Biochemist: The target is a serine aminopeptidase S33 domain-containing protein, or possibly one domain of it, and the design is a 63-residue minibinder.

Target sequence: MSEPPYPTREFTHAHDGERLSAVSAGPAGRPTVVLLHGAGNGCKERLLPLLADVAAHGGRGLAFDFSGHGGSTGALAELSLRRRFEQAVAVLDAHAPAPGPLVLVGFSMSGQTVADLVRHYGRRVTAVGLCAPAVYASAAWAEPFGTGDGRFSEIIRTPDRWRDSPALTALRSYEGRAVLAVPGTDAVIPPEVTDAVRDALATRARFTHLEFPDAGHRLGQWFHDHPEDRRTFVTALLGAPAPGAA

Starting binder: MEKVQIKNEKGKVLAISEIDPKKFNIESVTVEEYESDEDYMIFSLIFKNKKGKEKKKKIFLKF

Modelled complex:
């Protein structure tokens, strides 16, 4: 028996002369769970099954496309880590306003974005999920992804520069619930980056480490295609659903 | 120096490259091939001059 699709609400959010395509699902319950896609050809549509599982657990899911991605306007060439942060803040302030708690989920590049948002929102963030996360050298912050003939790419490919990332400082100070989801066959994220993120989160957070031994780097696609692993991740992030007086 | 916008089929600007059209008498620039995944994009560009000669350039973006 197929379950009926969980109702979603599509909308756009105007920001800085652009329109950001967004989607929400689930009741106006608390907390709002924000799903942040990765770089490259990432988009919110790959995260729709995860959004539905958030709603089924009684949360409210929220996802959007960064500029130059999916249904959003704008140029990927002009996007940067800074502009990703600014766009996330604009969407969250409008569609998950204070004082409500936030749960933040980031894939790959959005590991950095989650950490930046943790620093920005402080104690409003009650849980984070980091899926195959990357963190980036501080020098990369404002560099556009597709201009300057690869300047962003040059910085991030320099060995060990990522170790100065402010993301690691933010994660070391984070005290809420944290789930780190690691694919077993990741050819993109070096093990030392994953180890640094793990060690940072384990410092003060209520930390859970999940491994998916058959998954590759694209954990968003993995969760799209593997309902049991997706459910394991959501349960670790949000706790068991309360399907009644169980 | 001129800026060349590299767009996907939906018109989204994925990269911007600077070229000096004087050095090759450039008549046109086209994207021959484009490949992307979550952690990279590769663009192969073909520059043609007025004599029909071609030069190729690859742009690699790592995320």
């Amino acid at each position: 028996m197929s379950e009926p699709p969980y109702p979603t609400r599509e909308f756009t959010h105007a920001h800085d002369g652009e329109r950001l395509s967004a989607v929400s699902a689930g009741p106006a319950g608390r907390p709002t769970v924000v799903l942040l896609h990765g770089a490259g050809n990432g988009c919110k549509e790959r995260l729709l099954p995860l959004l539905a599982d958030v709603a089924a657990h009684g949360g409210r899911g929220l996802a959007f496309d960064f500029s130059g991605h999916g249904g959003s306007t704008g140029a990927l060439a002009e996007l940067s880590l800074r502009r990703r942060f600014e766009q996330a803040v604009a969407v969250l302030d409008a569609h998950a306003p204070a004082p409500g708690p936030l749960v933040l989920v980031g894939f790959s590049m959005s590991g950095q974005t989650v950490a930046d948002l943790v620093r920005h929102y402080g104690r409003r963030v009650t849980a984070v999920g980091l899926c195959a996360p990357a963190v980036y050298a501080s020098a990369a912050w404002a560099e556009p992804f597709g201009t300057g003939d690869g300047r962003f790419s040059e910085i991030i490919r320099t060995p060990d520069r990522w170790r100065d990332s402010p993301a690691l400082t933010a994660l070391r100070s984070y005290e809420g619930r944290a789930v780190l989801a690691v694919p077993g066959t990741d050819a993109v994220i070096p093990p030392e980056v994953t180890d640094a993120v793990r060690d940072a989160l384990a410092t003060r957070a209520r930390f859970t480490h999940l491994e998916f031994p058959d998954a590759g780097h694209r954990l968003g696609q993995w969760f799209h295609d593997h309902p049991e692993d997706r459910r394991t991740f959501v349960t670790a992030l949000l706790g068991a659903p309360a399907p009644g007086a169980a | 120096m001129e800026k060349v916008q590299i767009k996907n089929e939906k018109g989204k600007v994925l990269a911007i490259s600077e070229i000096d059209p004087k050095k090759f008498n450039i008549e046109s620039v086209t994207v021959e091939e484009y490949e992307s995944d979550e952690d990279y994009m590769i663009f192969s560009l073909i520059f043609k001059n007025k004599k029909g000669k071609e030069k190729k350039k690859k742009i690699f973006l790592k995320f």

What is the site like?

Structural biologist: It is mostly loops, bordered by helices. The target offers exposed backbone, a largely nonpolar patch around Ala39, Gly40, Leu76, Met109 and Phe145, and positive charges at Arg46, Arg157 and Arg218. However plausible they sound, all structures and binding effects here are computed, not measured.

Biochemist: Call the best design so far the reference, beginning with this starting binder. Does mutating it with S36L+D39A+F60M+F63M disrupt association with the target?

Structural biologist: Yes, predicted association is weaker, with no reliable pose. In the reference, binder Phe63 nestles into the nonpolar patch, while Asp39, Phe60 and Ser36 touch target Val188, Arg157 and, faintly, Asn41. Flexible methionine may fill the patch less well than a ring, but the mutations aren't tested separately.

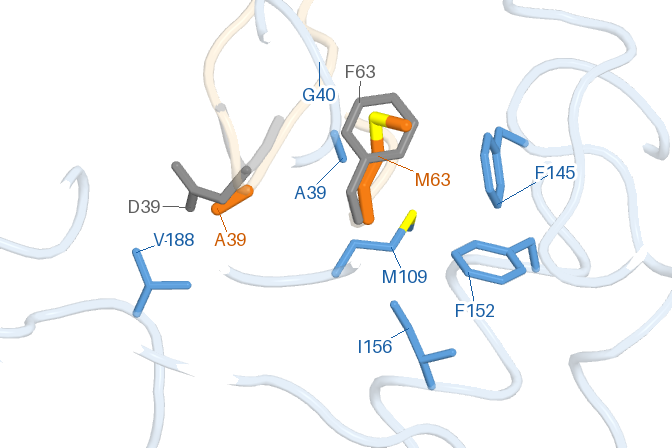
F63M and D39A near target Ala39, Met109, Phe145 and Val188, with old side chains gray, new ones orange and target residues blue. Only one of the repeated predictions is pictured each time, with dashes for its possible hydrogen bonds; the text goes by what most predictions agree on, which may be fewer bonds.

Biochemist: Claim: A15K+S36D+D37S+D39G binds better than the reference. Agree or disagree?

Structural biologist: Disagree; it is predicted to bind far worse, and its placement is uncertain. Binder Asp37 pairs backbones with target Asn41 and forms a salt bridge with Arg218, which serine cannot do. Lysine might also crowd target Gly146, where the binder's small Ala15 rests.

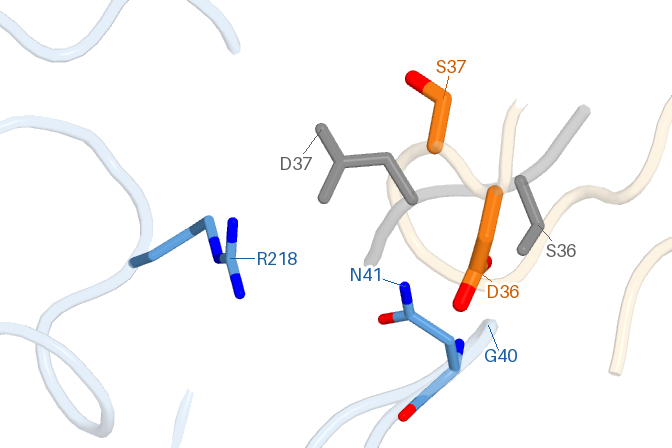
D37S and S36D, overlaid on the reference pose, beside target Gly40, Asn41 and Arg218.

Biochemist: Does K62P+F63H make the binder stickier?

Structural biologist: No, much less sticky in the prediction, with no dependable pose. Binder Lys62 lies against target Ser153, Ile156 and Arg157, its backbone hydrogen-bonding to Ser153. Proline restricts the backbone and removes its amide hydrogen, while histidine brings polarity to the nonpolar patch. Either could hurt.

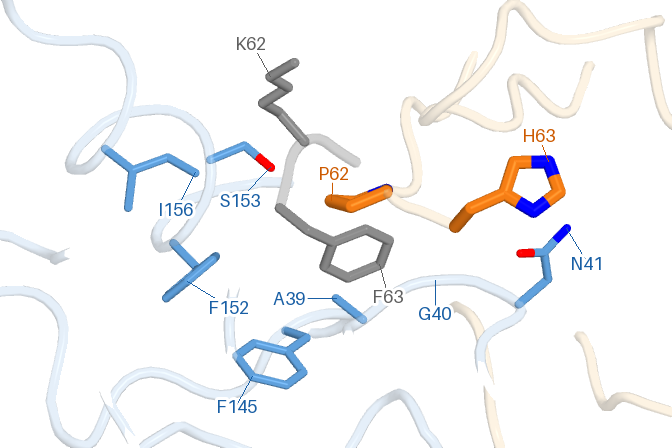
F63H and K62P, overlaid on the reference pose, near target Ala39, Phe145, Ser153 and Ile156.

Biochemist: What is the expected affinity change for V13Y+L14V+E38I+K57S?

Structural biologist: A large predicted decrease, without a convincing pose. Isoleucine cannot replace binder Glu38's salt bridge to target Arg46. Binder Val13 and Leu14 also fit against target Ala75 and Leu76, so resizing them may disturb that loop pairing. Binder Lys57 only grazes target Asp149.

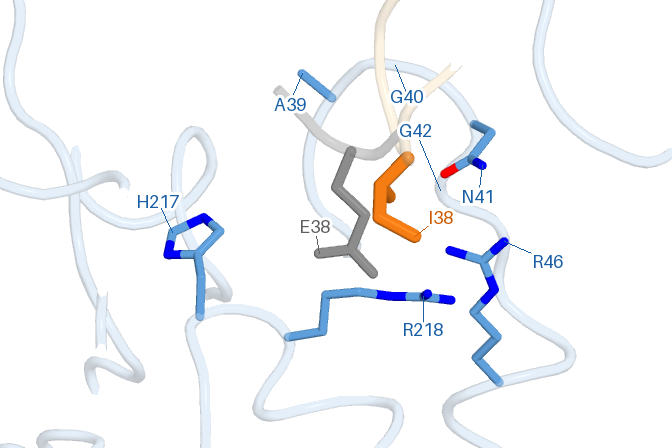
E38I, overlaid on the reference pose, near target Asn41, Arg46 and Arg218.

Biochemist: Does K12Q+I16H disrupt association?

Structural biologist: Yes, severely in the model, which cannot place the binder reliably. Binder Lys12 hydrogen-bonds to the backbone of target Ser72, something glutamine could also do. Binder Ile16 sits against target Ala77 and Thr147 and pairs backbones with Gly146; a polar ring may suit that spot poorly.

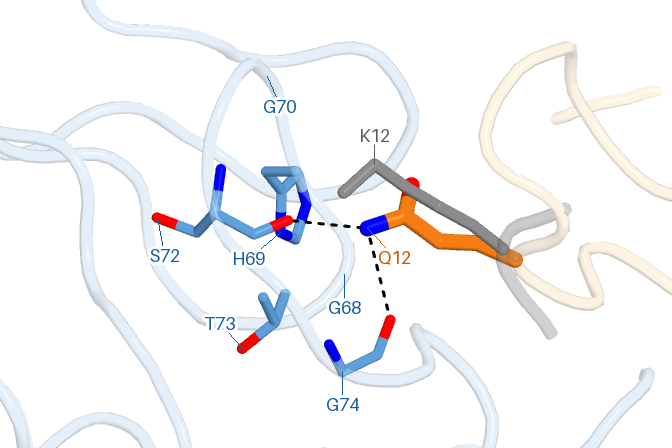
K12Q beside target Gly68, Gly70 and Ser72.

Biochemist: Claim: K12Q+A15E+S36G+K62R beats the reference. Agree?

Structural biologist: Disagree; computed binding is far worse, and no clear pose emerges. Glutamate replaces the small binder Ala15 against target Gly146, glycine may loosen the binder's first strand, and arginine keeps a positive charge beside target Arg157 while adding bulk. I can't single out a cause.

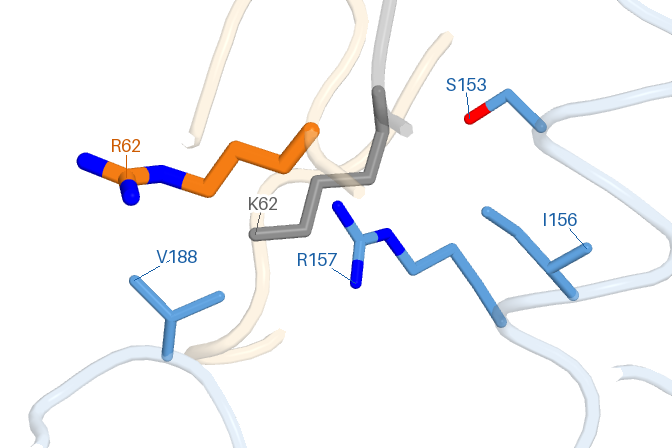
K62R near target Ser153, Ile156 and Arg157.

Biochemist: Does K12Q+F24Y+F60E+K62S make it stickier?

Structural biologist: Yes, it is predicted to be stickier, and this candidate becomes the reference. Binder Phe60 and Lys62 merely lay against target Arg157; now Glu60's backbone hydrogen-bonds to it, as does Ser62, which keeps its backbone bond to Ser153. Adding a negative charge and removing a positive one plausibly suits that arginine.

Binder Gln12 bonds to target Gly70's backbone in place of Ser72's, and Tyr24 makes no lasting contact. Binder Leu14 also gains a backbone bond to target Ala77, and Met41 reaches Leu76. The credit belongs to the set, though K12Q evidently can be tolerated.

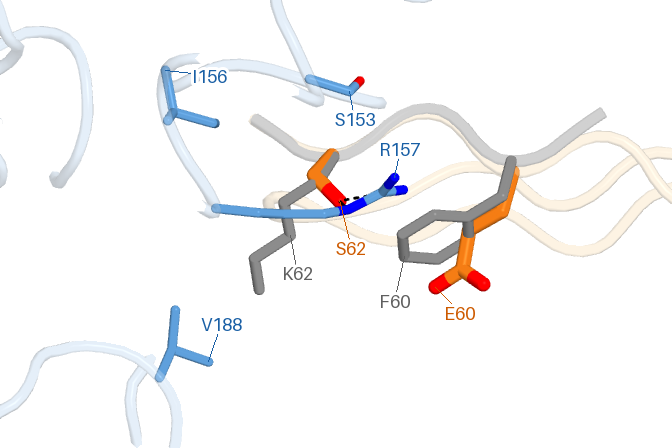
K62S and F60E near target Ser153, Ile156 and Arg157.

Biochemist: What affinity change is expected for E18N+L61E+S62V?

Structural biologist: A steep computed drop, with the pose unresolved. Valine lacks the hydroxyl that probably links binder Ser62 to target Arg157, and L61E puts a charge where leucine covers target Gly146. Binder Glu18 has no steady contact to lose.

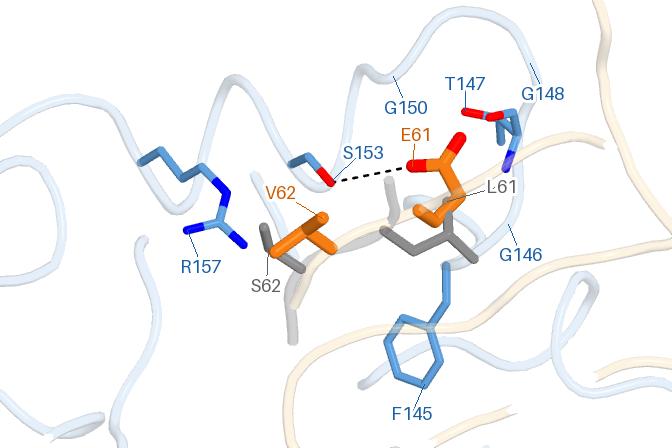
S62V and L61E near target Gly146, Ser153 and Arg157.

Biochemist: Does P21S+F47L+K53E disrupt association?

Structural biologist: No, predicted association is promoted, so this is the new reference. None of these positions touches the target consistently, before or after. An effect on the binder's fold or overall charge is possible, but the contacts don't explain the gain.

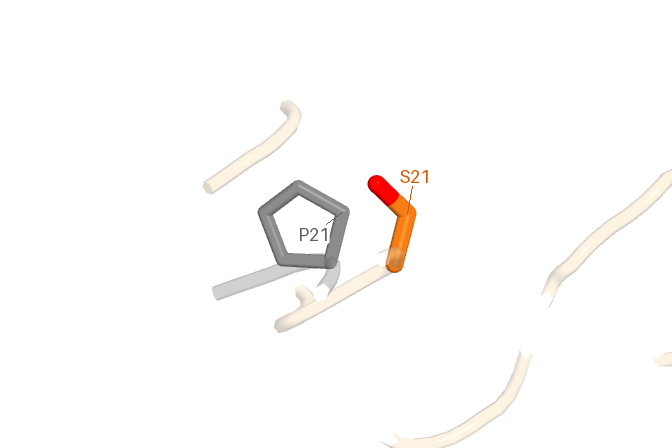
P21S, with no target residue close enough to draw.

Biochemist: Claim: S17P+S44T is a better binder than that. Agree?

Structural biologist: Agree, it binds better in the prediction and takes over as reference. Binder Ser17 had no steady contact, Pro17 just brushes target Gly146, and position 44 has no lasting contact either way. Proline may stiffen the loop beside binder Ile16, and threonine favors strands, but both explanations are conjecture.

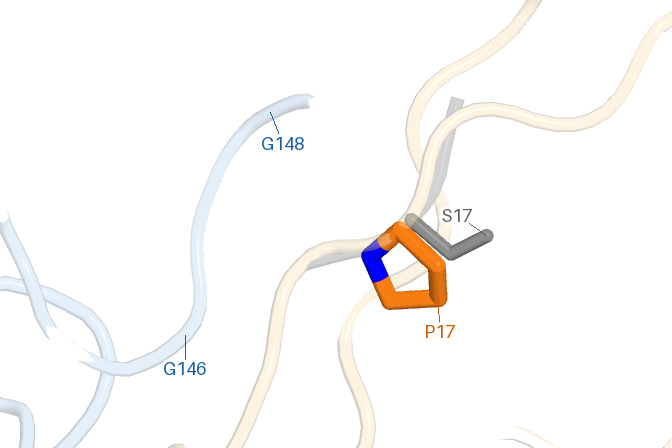
S17P near target Gly146 and Gly148.

Biochemist: Is K10P+S36A+D37Y+E38D stickier?

Structural biologist: No, it is modelled as far less sticky and has no trustworthy pose. In the reference, binder Lys10 hydrogen-bonds to target Gly70's backbone, and the backbone of binder residues 36 to 38 bonds to Asn41. Tyrosine removes the charge facing target Arg218, while the shorter aspartate may fall short of Arg46.

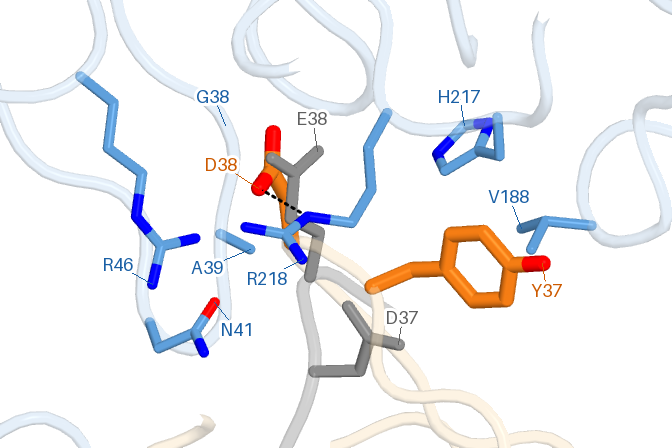
E38D and D37Y near target Asn41, Arg46 and Arg218.

Biochemist: And the expected affinity change for D37E+E38R+E60Y+S62D?

Structural biologist: A large predicted decrease, with uncertain placement. E38R turns an attraction to target Arg46 into a likely repulsion, and D37E lengthens the partner of Arg218. Both binder residues that bond to target Arg157 change too, so the cause remains ambiguous.

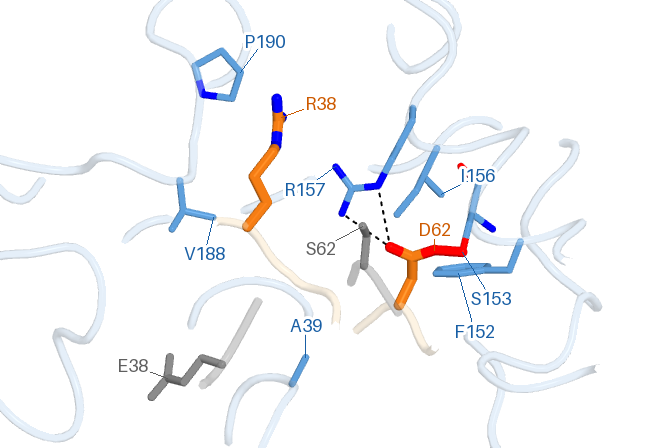
S62D and E38R, with target Ala39, Ser153, Ile156 and Arg157.

Biochemist: Does I16V+E60D+F63E disrupt association?

Structural biologist: Yes, modelled association is badly disrupted, and no firm pose remains. Shortening binder Ile16 and Glu60 is fairly conservative. I suspect F63E most, because it trades the ring against target Leu76, Met109 and Phe145 for a charge that is costly to bury.

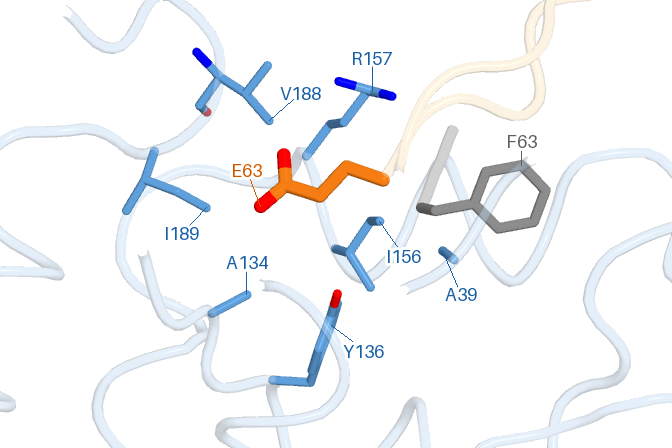
F63E near target Ala39, Tyr136, Ile156 and Val188.

Biochemist: Claim: L14F+I16V+E38G+E60H improves on the reference. Agree?

Structural biologist: Disagree; predicted binding is far poorer, with no settled pose. Glycine removes the side chain by which binder Glu38 pairs with target Arg46 and leans on Arg218. The other mutations alter residues facing target Leu76, Ala77 and Arg157, and may add to the loss.

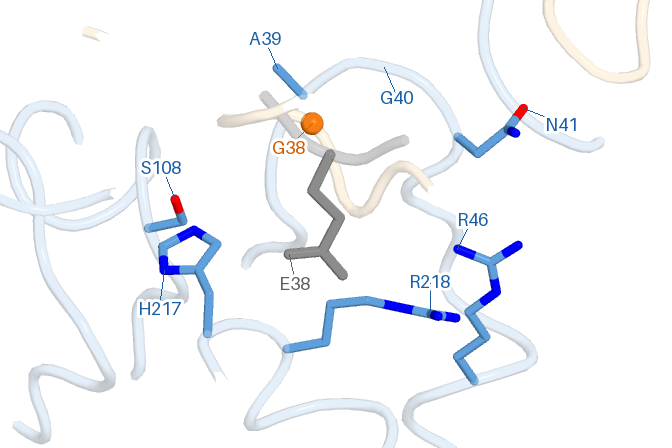
E38G near target Asn41, Arg46 and Arg218.

Biochemist: Does D39R+E60K make it stickier?

Structural biologist: No, less sticky by prediction. Binder Arg39 touches target Val188 as aspartate did. Binder Lys60 keeps the backbone bond to target Arg157 and lies against it, but brings like charges together. Meanwhile, binder Asp37 loses its salt bridge to target Arg218, and Glu38 loses its contacts with Asn41 and Arg218. Added positive charge seems to unsettle the neighboring acidic anchor.

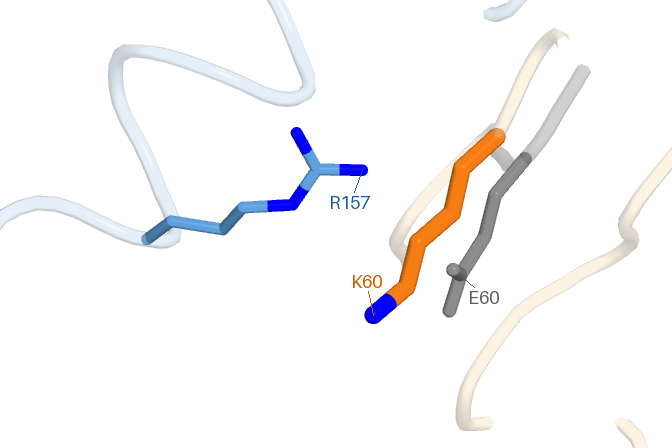
E60K beside target Arg157.

Biochemist: What affinity change do you expect for A15V+E60R?

Structural biologist: A large decrease in the model, without a reliable pose. Binder Ala15 only skims target Ala77 and Gly146, yet branched valine could distort that loop. Arginine at binder position 60 would probably repel target Arg157, consistent with the lysine candidate.

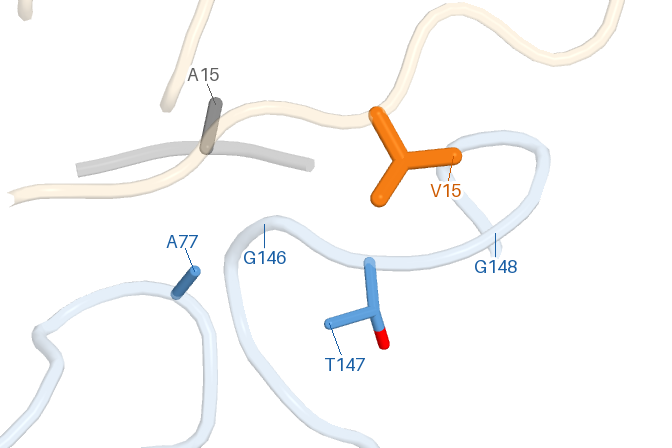
A15V, overlaid on the reference pose, near target Ala77, Gly146 and Thr147.

Biochemist: Which design comes out best overall?

Structural biologist: The one carrying K12Q+S17P+P21S+F24Y+S44T+F47L+K53E+F60E+K62S. It is predicted to bind far better than the starting binder, with a confidently modelled interface.

Final binder: MEKVQIKNEKGQVLAIPEIDSKKYNIESVTVEEYESDEDYMIFTLILKNKKGEEKKKKIELSF

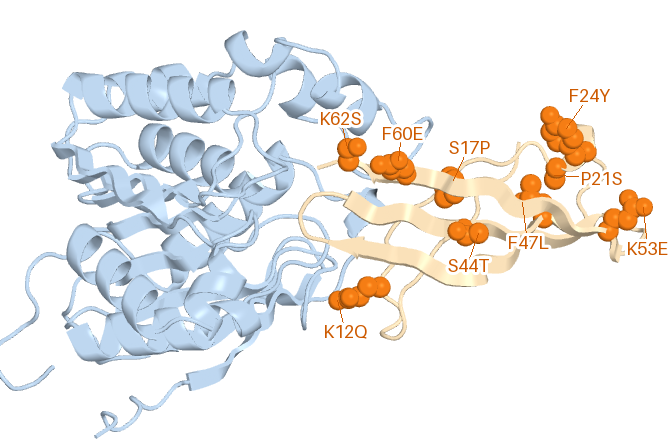
The final complex, with the target pale blue, the binder pale orange and side chains that differ from the start as orange spheres.

Biochemist: So what does this target want from a binder?

Structural biologist: The predictions favor three gripping regions, although the mutations come in groups, so individual preferences are inferences.

First is a loop that bonds to the target's backbone. Binder Lys10 and Gln12 supply polar groups around target Gly70 and Ser72. Nonpolar Val13, Leu14 and Ile16 lie along target Ala75 to Ala77 and Gly146 to Thr147, with a small residue at binder position 15.

Second is an acidic anchor: binder Asp37 for target Arg218 and Glu38 for Arg46, with the binder's backbone held against Asn41.

Third is the binder's tail: acidic Glu60 and small, polar Ser62 beside target Arg157, nonpolar Leu61 over Gly146, and aromatic Phe63 in the nonpolar patch, with binder Met41 helping to cover Gly40 and Leu76.

The predictions argue against positive charge at binder positions 38, 39 and 60, extra bulk at 15, polar replacements at 16, 61 and 63, and removing or resizing either anchoring acid.